A nanobody against an EthD domain-containing protein

The target was an EthD domain-containing protein from leotiomyceta.

Target sequence, possibly one domain of the protein: MIRLGIYVKRHPSLTSEEFHERWSKVHGVLVKGWLAEKGIYRYTQYHTPPEMTSQTLGIHDGAGILDFDGHAEVTVPNIDVLKKLVEDNFFSEFAKPDEAALVDLSSVMRTIGYEEIHIDQGKVIEI

Starting nanobody, numbered sequentially along the chain: QVQLQESGGGLVQAGGSLRLSCAASGNISSDDYVGWYRQAPGKEREFVAAINSKGRTAYADSVKGRFTISRDNAKNTVYLQMNSLKPEDTAVYYCASTGYPYWGQGTQVTVSS

Computed backbone of the complex, before any changes:
């Protein structure tokens, strides 16, 4: 399984609260049915509002905290799923325009790799 | 940015029809869309249908062939025509567009068996 990470800062027109609400309740809802239909195995949103970051100040003084508002993850069986996803009309007509209103596109950073699950829900997993 | 208000909900028998309206306060730009969403009690909000400023449409599989989204530029309004309604279509229906981070009050649709 291939895992793509997409790290973003919010669009400058949005407050942190506006970004997290719209991402969760509008953008996520707009796309998640379509993502499942197109063969996305897992889609997650990782929300990093400032109040979450400040909870760790006593642990490591904020050192090494990445400066982004959120990160989306998609897991796919192969790269062709991602290629077909971005070629689909729903992407260009709805998903991409909604993303452009939600995120600062110049801030987007990506990772691509694979996931190994060694513990899940508190239980040791043999891989 | 476009401001949207939902209307047209009500009580209808299974197999019946209903038309929802989403009135926009301004013109939808070339990259803007209006989407319909719904939320039943105890369930998460789900996507129903969308139309963009170029007239392209998309539908959730659960409503394809029964629901039709359209727009009337003269009235600055987007419609959701709901035909062959089922009890599982019972929900509060909301509309939203690109750039609006908050939901309105929605309009209740109740489909009796």
């Amino acid at each position: 399984m291939i895992r793509l990470g997409i790290y973003v800062k919010r669009h400058p027109s949005l407050t942190s609260e506006e970004f997290h609400e719209r991402w969760s309740k509008v953008h996520g809802v707009l796309v998640k049915g379509w993502l499942a239909e197109k063969g996305i195995y897992r889609y997650t949103q990782y929300h990093t509002p400032p109040e979450m970051t400040s909870q760790t100040l006593g642990i490591h003084d904020g050192a090494g905290i990445l400066d982004f508002d959120g990160h989306a993850e998609v897991t796919v069986p192969n790269i062709d799923v991602l290629k077909k996803l971005v070629e689909d009309n729903f992407f260009s007509e709805f998903a991409k325009p909604d993303e452009a209103a939600l995120v600062d596109l110049s801030s987007v950073m990506r990772t691509i790799g694979y996931e190994e699950i060694h513990i899940d829900q508190g239980k040791v997993i043999e891989i | 940015q476009v401001q949207l208000q939902e209307s047209g909900g009500g009580l209808v028998q299974a197999g019946g029809s209903l038309r929802l309206s989403c009135a926009a306060s301004g013109n939808i730009s070339s990259d803007d869309y209006v989407g319909w969403y719904r939320q039943a009690p105890g369930k998460e909000r789900e996507f129903v249908a969308a139309i963009n400023s170029k007239g392209r449409t998309a539908y959730a599989d659960s409503v394809k062939g029964r629901f039709t989204i359209s727009r009337d530029n003269a009235k600055n309004t987007v419609y959701l025509q709901m035909n062959s309604l089922k009890p599982e279509d019972t929900a509060v229906y909301y509309c939203a567009s690109t750039g609006y981070p908050y939901w309105g009050q929605g309009t209740q649709v109740t489909v009796s068996s």

All structures here were predicted, and every outcome was computed from their interfaces rather than measured.

The first variant, G99S in the binder's CDR3, scored about level with the starting design, which remained the incumbent. Gly99 had grazed the target's Arg22 and Ala101, whereas the serine found no consistent partner. Elsewhere, the binder's framework residue Phe47 lost contact with target Val29.

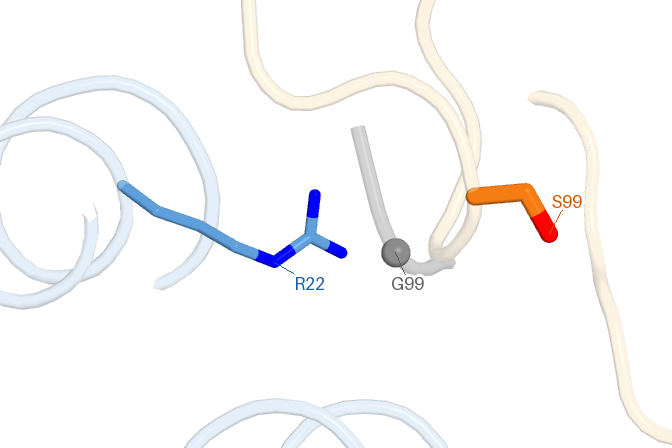
G99S near target Arg22, with the old side chain in gray, the new one in orange and the target in blue. Here and below, any dashes link polar atoms that lie close in one sampled model; only those that persist from model to model count as bonds in the text.

With Y100I, also in CDR3, predicted binding was essentially unchanged, and the mutation was not kept. Tyrosine and isoleucine both made a backbone hydrogen bond to target Arg22, which suggested that the aromatic ring was dispensable. Binder Thr98 picked up a contact with target Asp98.

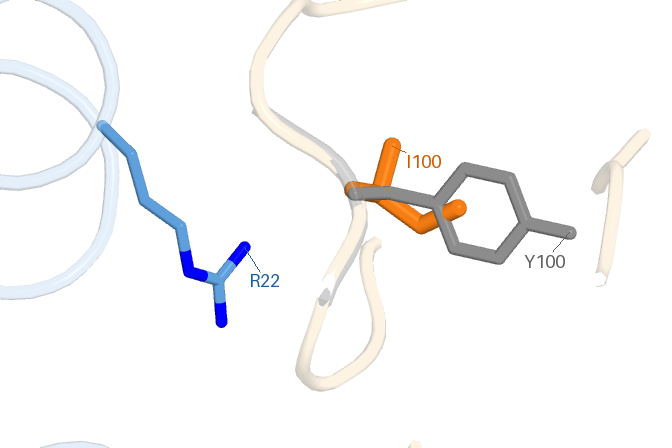
Y100I with target Arg22.

P101V raised computed binding and became the incumbent. The CDR3 proline had only brushed target Arg22, but valine rested against Glu18 in the same helix. Glutamate has methylene groups behind its charged tip, and these probably offered a surface for the small hydrophobic side chain.

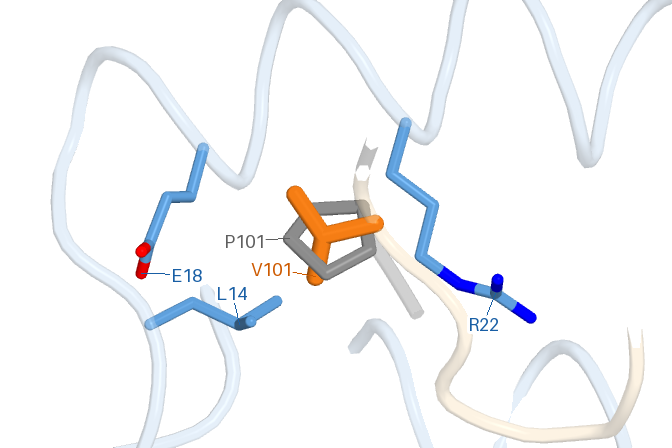
P101V with target Leu14, Glu18 and Arg22.

A variant combining A50S, I51T and R56L in CDR2 scored below the incumbent. Ser50 still met target Phe94, Thr51 remained at that ring's edge, and Leu56 lay against target Glu93 as arginine had. The binder's Lys54 gained a salt bridge to Glu93, while its Asn52 lost contact with Phe94. Added polarity beside an aromatic ring may have been costly, but no mutation was isolated.

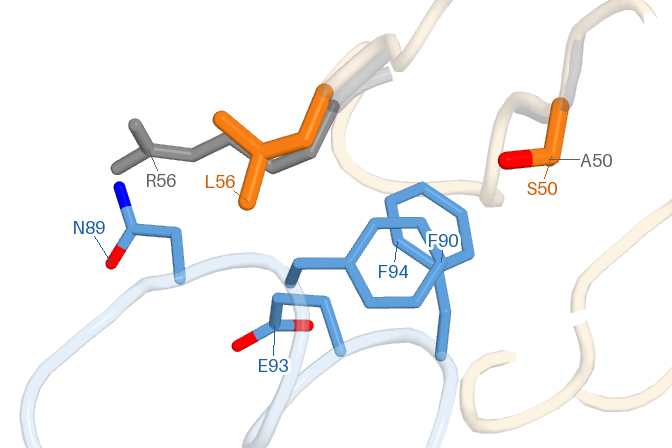
R56L and A50S with target Asn89, Phe90, Glu93 and Phe94.

Predicted binding was stronger with I28T, R56I and Y100I, and all three were carried forward. Position 28 in CDR1 stayed clear of the target, Ile56 took over arginine's contact with target Glu93, and Ile100 kept the backbone bond to Arg22. Binder Lys54 again paired with Glu93, and binder Val101 and Tyr102 both reached target Glu21, although Phe47 left target Val29. The broader CDR3 contact may have helped, but the gain belonged to the combination.

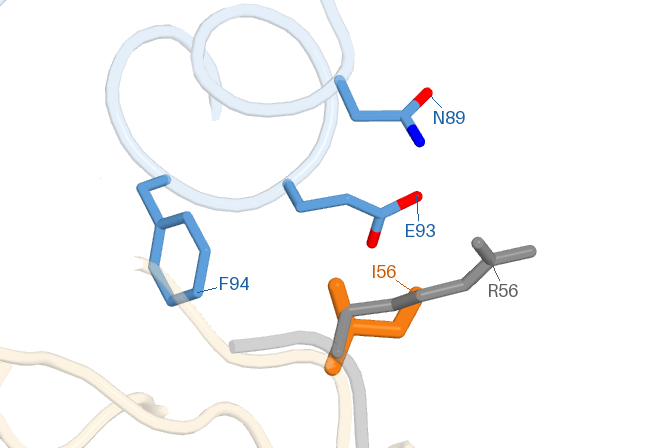
R56I with target Asn89, Glu93 and Phe94.

A50N, I51M and S97H together sent computed binding sharply down. Asn50 still lay against target Phe94, and Met51 touched it as lightly as isoleucine had. In CDR3, Ser97 had made a backbone hydrogen bond to target Arg22, whereas histidine had no stable contact. That lost bond and a polar amide beside Phe94 were both plausible causes.

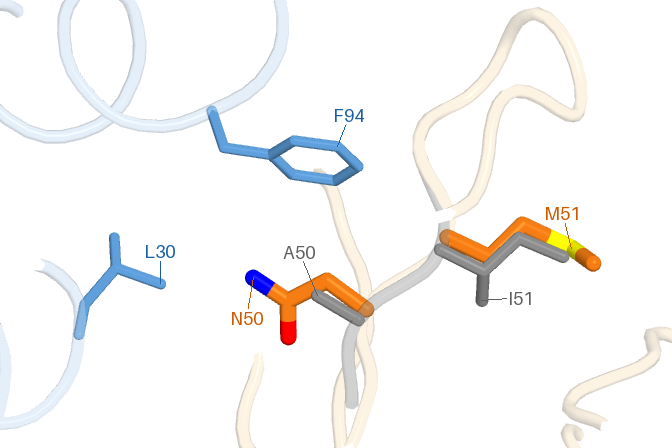
A50N and I51M with target Leu30 and Phe94.

V101D weakened predicted binding. Valine had lain across target Glu18 and Glu21; aspartate contacted Arg22 but put a negative charge close to Glu18, which probably repelled it. The binder also lost the contact of Tyr102 with Glu21, that of Tyr37 with target Leu30, and the hydrogen bond from Trp103 to the backbone of target Lys25.

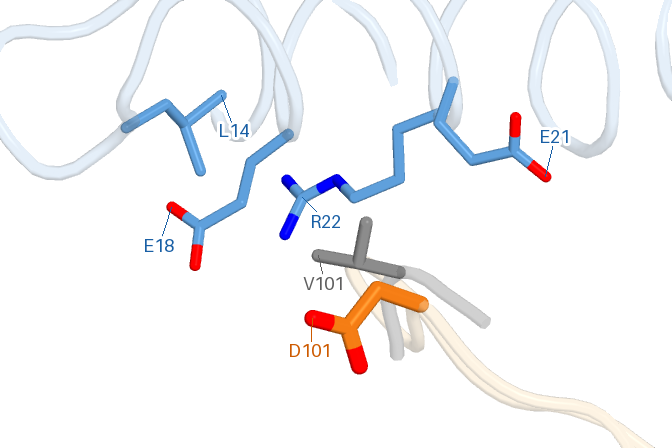
V101D with target Leu14, Glu18, Glu21 and Arg22.

The CDR2 mutation I51L scored about the same as the incumbent and was set aside. Both isomers only skimmed target Phe94, so moving the branch point of the side chain apparently mattered little.

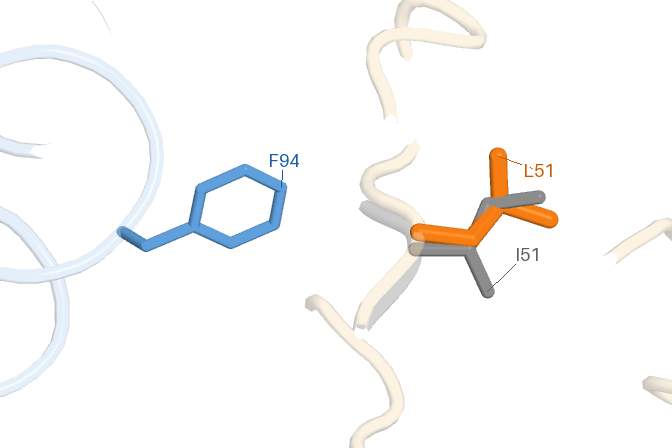
I51L with target Phe94.

G99S was then tried on the current incumbent, and computed binding went up, so the serine was retained. Like glycine, it only grazed target Arg22, but neighboring binder Thr98 gained a contact with target Ala101. Serine restricts the backbone more than glycine does and may have steadied the loop. Since the same mutation had been neutral in the starting design, its value evidently depended on the intervening changes.

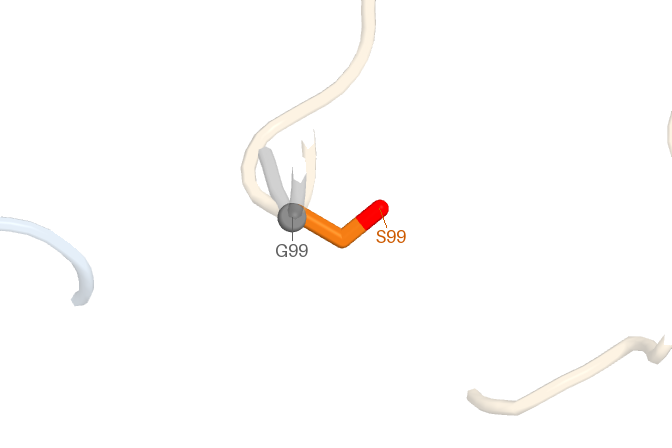
G99S, with no target residue close enough to be drawn.

The V101G variant scored far below the incumbent. Valine had by now been touching target Glu18, Glu21 and Arg22, and glycine held none of them. Binder Phe47 regained target Val29, but Ile100 lost its bond to Arg22, Tyr102 left Glu21, and Trp103 lost its bond to the target's Lys25 backbone. Valine thus appeared to anchor the surrounding loop as well as supplying its own contacts.

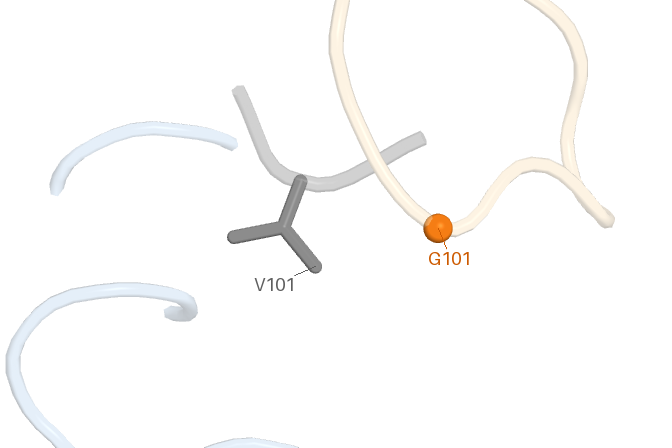
V101G with the old binder laid onto the new pose and no target residue close enough to be drawn.

Computed binding went down with T57I, S99V and Y102S. Position 57 in CDR2 remained marginal to target Phe94, while Val99 lost serine's light touch on Arg22. Ser102 did not reach target Glu21 as the tyrosine had, and binder Val101 lost that contact too. Uncovering Glu21 was a likely cost, though the three mutations were not separated.

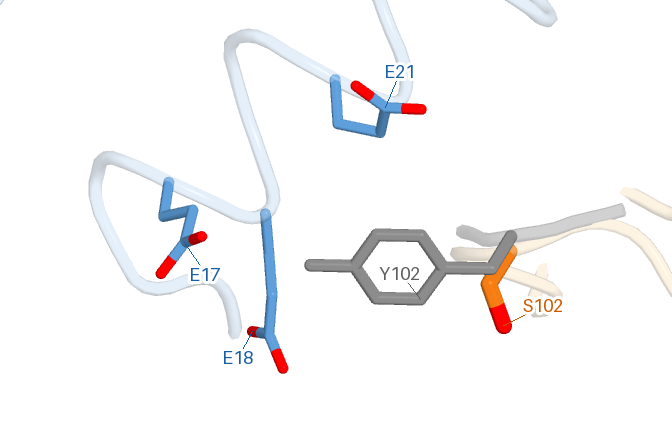
Y102S with target Glu17, Glu18 and Glu21.

A58S in CDR2 left predicted binding much as it was and was not adopted. Serine sat against target Phe90 and Phe94 just as alanine had, so this aromatic patch seemed to tolerate a small hydroxyl-bearing residue here.

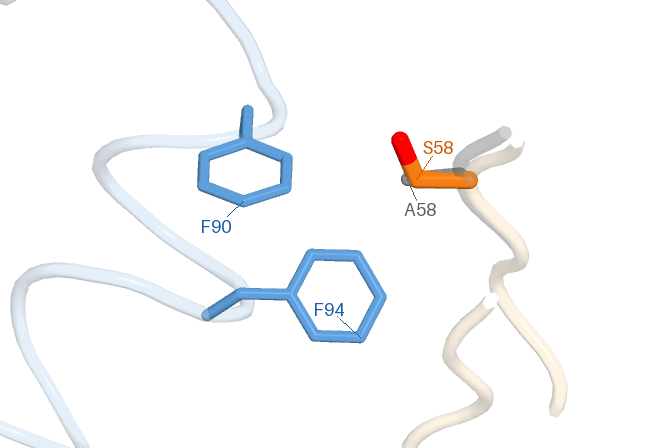
A58S with target Phe90 and Phe94.

Three adjacent CDR3 mutations, I100V, V101I and Y102P, gave weaker predicted binding. Val100 preserved the backbone bond to target Arg22, but Ile101 only brushed that residue and no longer lay against Glu18 or Glu21. Pro102 also left Glu21. Binder Trp103 lost its hold on target Lys25, and Thr98 lost target Ala101. Losses this widespread suggested a shifted loop, perhaps from proline's backbone constraint or isoleucine's extra bulk.

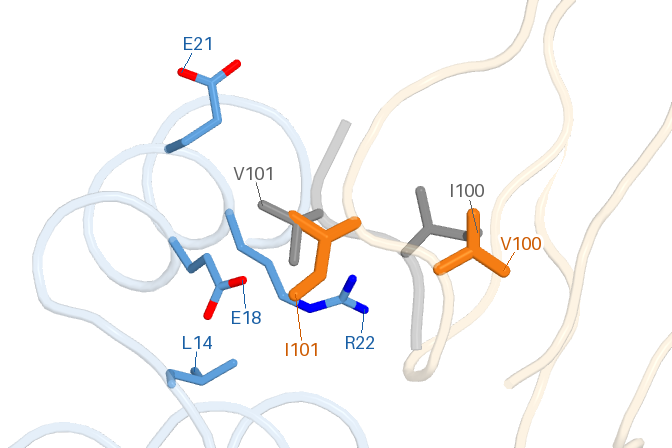
V101I and I100V with target Leu14, Glu18, Glu21 and Arg22.

For A50S, T57E and V101Y, the drop in computed binding was large. Ser50 kept contact with target Phe94, and Glu57 stayed peripheral to it. Tyr101 extended to target Leu14 and retained Glu18 and Arg22, but gave up Glu21. Binder Tyr102 also left Glu21, and Thr98 left target Ala101. The large ring may have displaced CDR3, although the CDR2 mutations could have contributed.

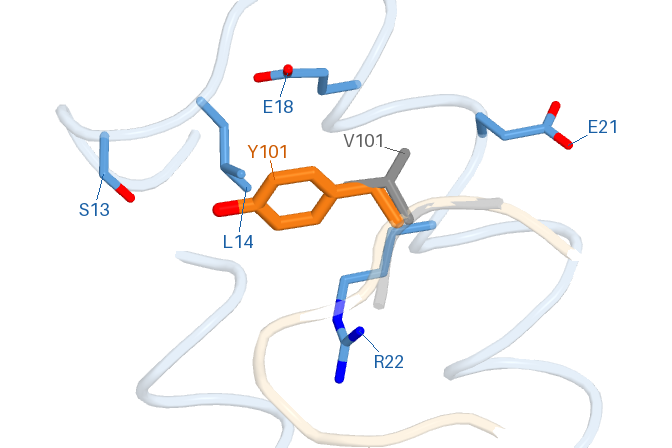
V101Y with target Ser13, Leu14, Glu18, Glu21 and Arg22.

A variant carrying Y33H, I56K and V101H scored below the incumbent. In CDR1, His33 kept tyrosine's contacts with target Phe94 and Asp98, including the hydrogen bond, but lost Leu30. Lys56 still lay against target Glu93, yet binder Lys54 lost its salt bridge there and Asn52 switched its hydrogen bond to that residue's backbone. His101 retained target Glu18 and traded Glu21 and Arg22 for Leu14. Binder Tyr102 gained Glu18, while Thr98 lost target Ala101. With so much rearranged, no single cause stood out.

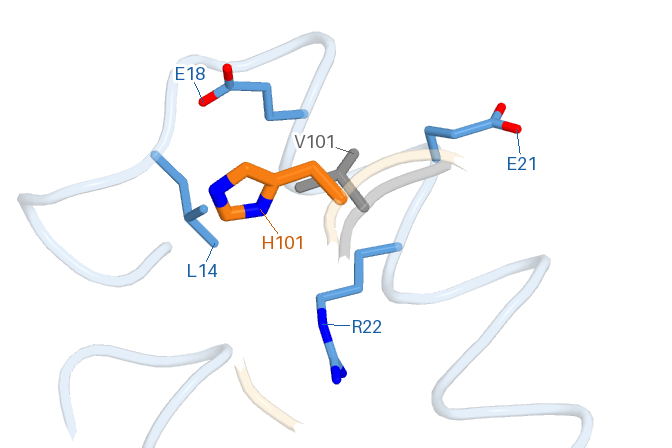
V101H with target Leu14, Glu18, Glu21 and Arg22.

T98E in CDR3 made no appreciable difference to computed binding, and the incumbent stood. Glutamate retained threonine's backbone hydrogen bond to target Arg22 and its contact with target Ala101. The added charge found no salt bridge.

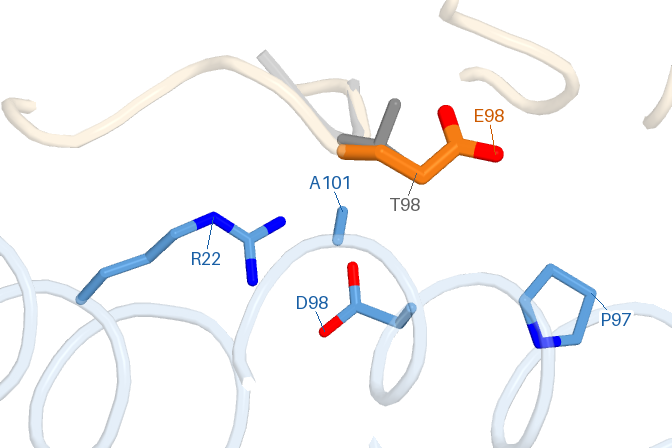
T98E with target Arg22, Pro97, Asp98 and Ala101.

Y33F scored roughly level with the incumbent and was not kept. Phenylalanine still lay against target Leu30, Phe94 and Asp98 but, lacking a hydroxyl, made no hydrogen bond to Asp98. Binder Ser97 also lost its bond to target Arg22, and Thr98 its contact with target Ala101. The ring therefore seemed more important than the hydroxyl, though the contacts did not explain why the other losses cost so little.

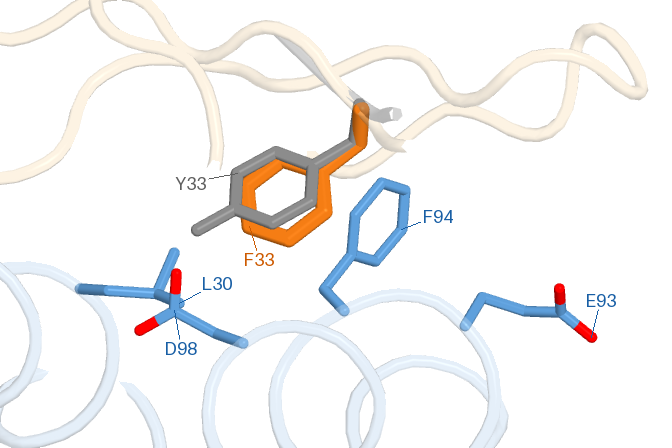
Y33F with target Leu30, Glu93, Phe94 and Asp98.

Predicted binding held steady with T98Q, so threonine stayed. Glutamine made the same backbone bond to target Arg22 and the same contact with target Ala101. Its neutral amide appeared to serve no better than glutamate's carboxylate.

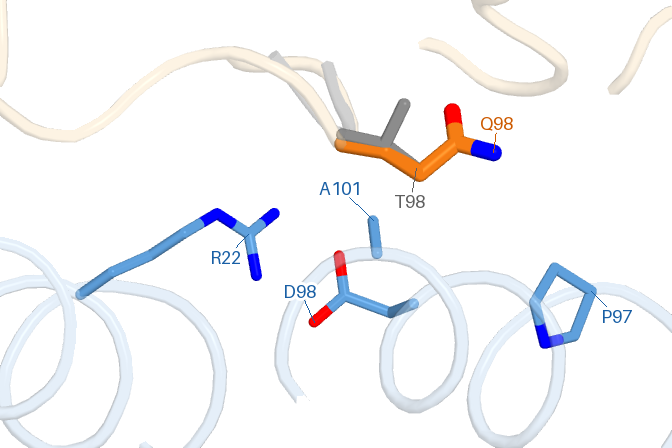
T98Q with target Arg22, Pro97, Asp98 and Ala101.

With T98M, computed binding again hardly moved, and the incumbent was retained. Methionine preserved both of threonine's interactions and also reached target Pro97, without evident benefit. Acidic, polar and hydrophobic side chains had all fared alike here, consistent with a role played mainly by the backbone.

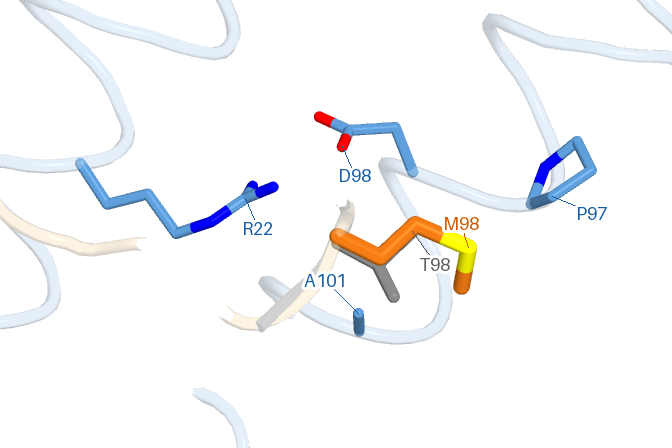
T98M with target Arg22, Pro97, Asp98 and Ala101.

The best design overall carried I28T, R56I, G99S, Y100I and P101V. It scored far above the starting nanobody, and its interface was predicted with confidence.

Final sequence: QVQLQESGGGLVQAGGSLRLSCAASGNTSSDDYVGWYRQAPGKEREFVAAINSKGITAYADSVKGRFTISRDNAKNTVYLQMNSLKPEDTAVYYCASTSIVYWGQGTQVTVSS

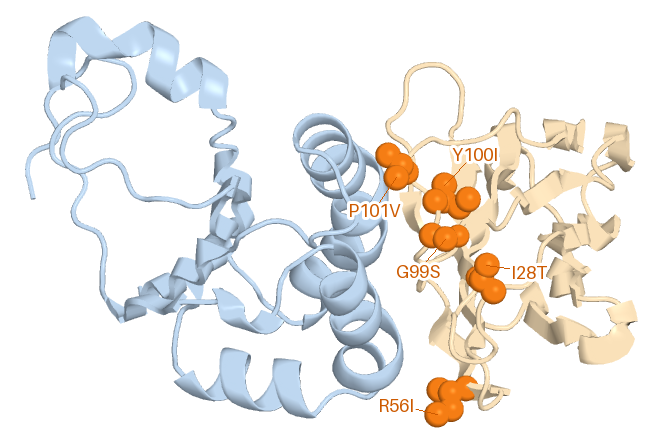
The final complex, with the target in pale blue, the binder in pale orange and the side chains that differ from the start as orange spheres.

Along the target helix bearing Glu18, Glu21 and Arg22, the predictions favored a compact hydrophobic residue at binder position 101. Valine did best, aspartate and especially glycine were unfavorable, and larger residues appeared only in combinations that scored lower. The best design also placed binder Tyr102 against Glu21 and Trp103 against target Lys25 and Val26. Binder positions 97, 98 and 100 held Arg22 through backbone hydrogen bonds, with latitude in the side chains at 98 and 100, and serine was preferred at 99 once the other mutations were present.

Around target Leu30, Phe90 and Phe94, the predictions favored a tyrosine or phenylalanine ring at binder position 33 and accepted alanine or serine at 58, with framework Tyr37 and Phe47 lending further aromatic contact. Alanine was the safer choice at 50, since every polar replacement belonged to a lower-scoring variant, although none was tested alone. Target Glu93 was met by a salt bridge from binder Lys54, a hydrogen bond from Asn52 and the nonpolar side chain of Ile56. The clearest things to avoid, on these predictions, were a negative charge beside Glu18 and changes that drew CDR3 away from Glu21 and Arg22.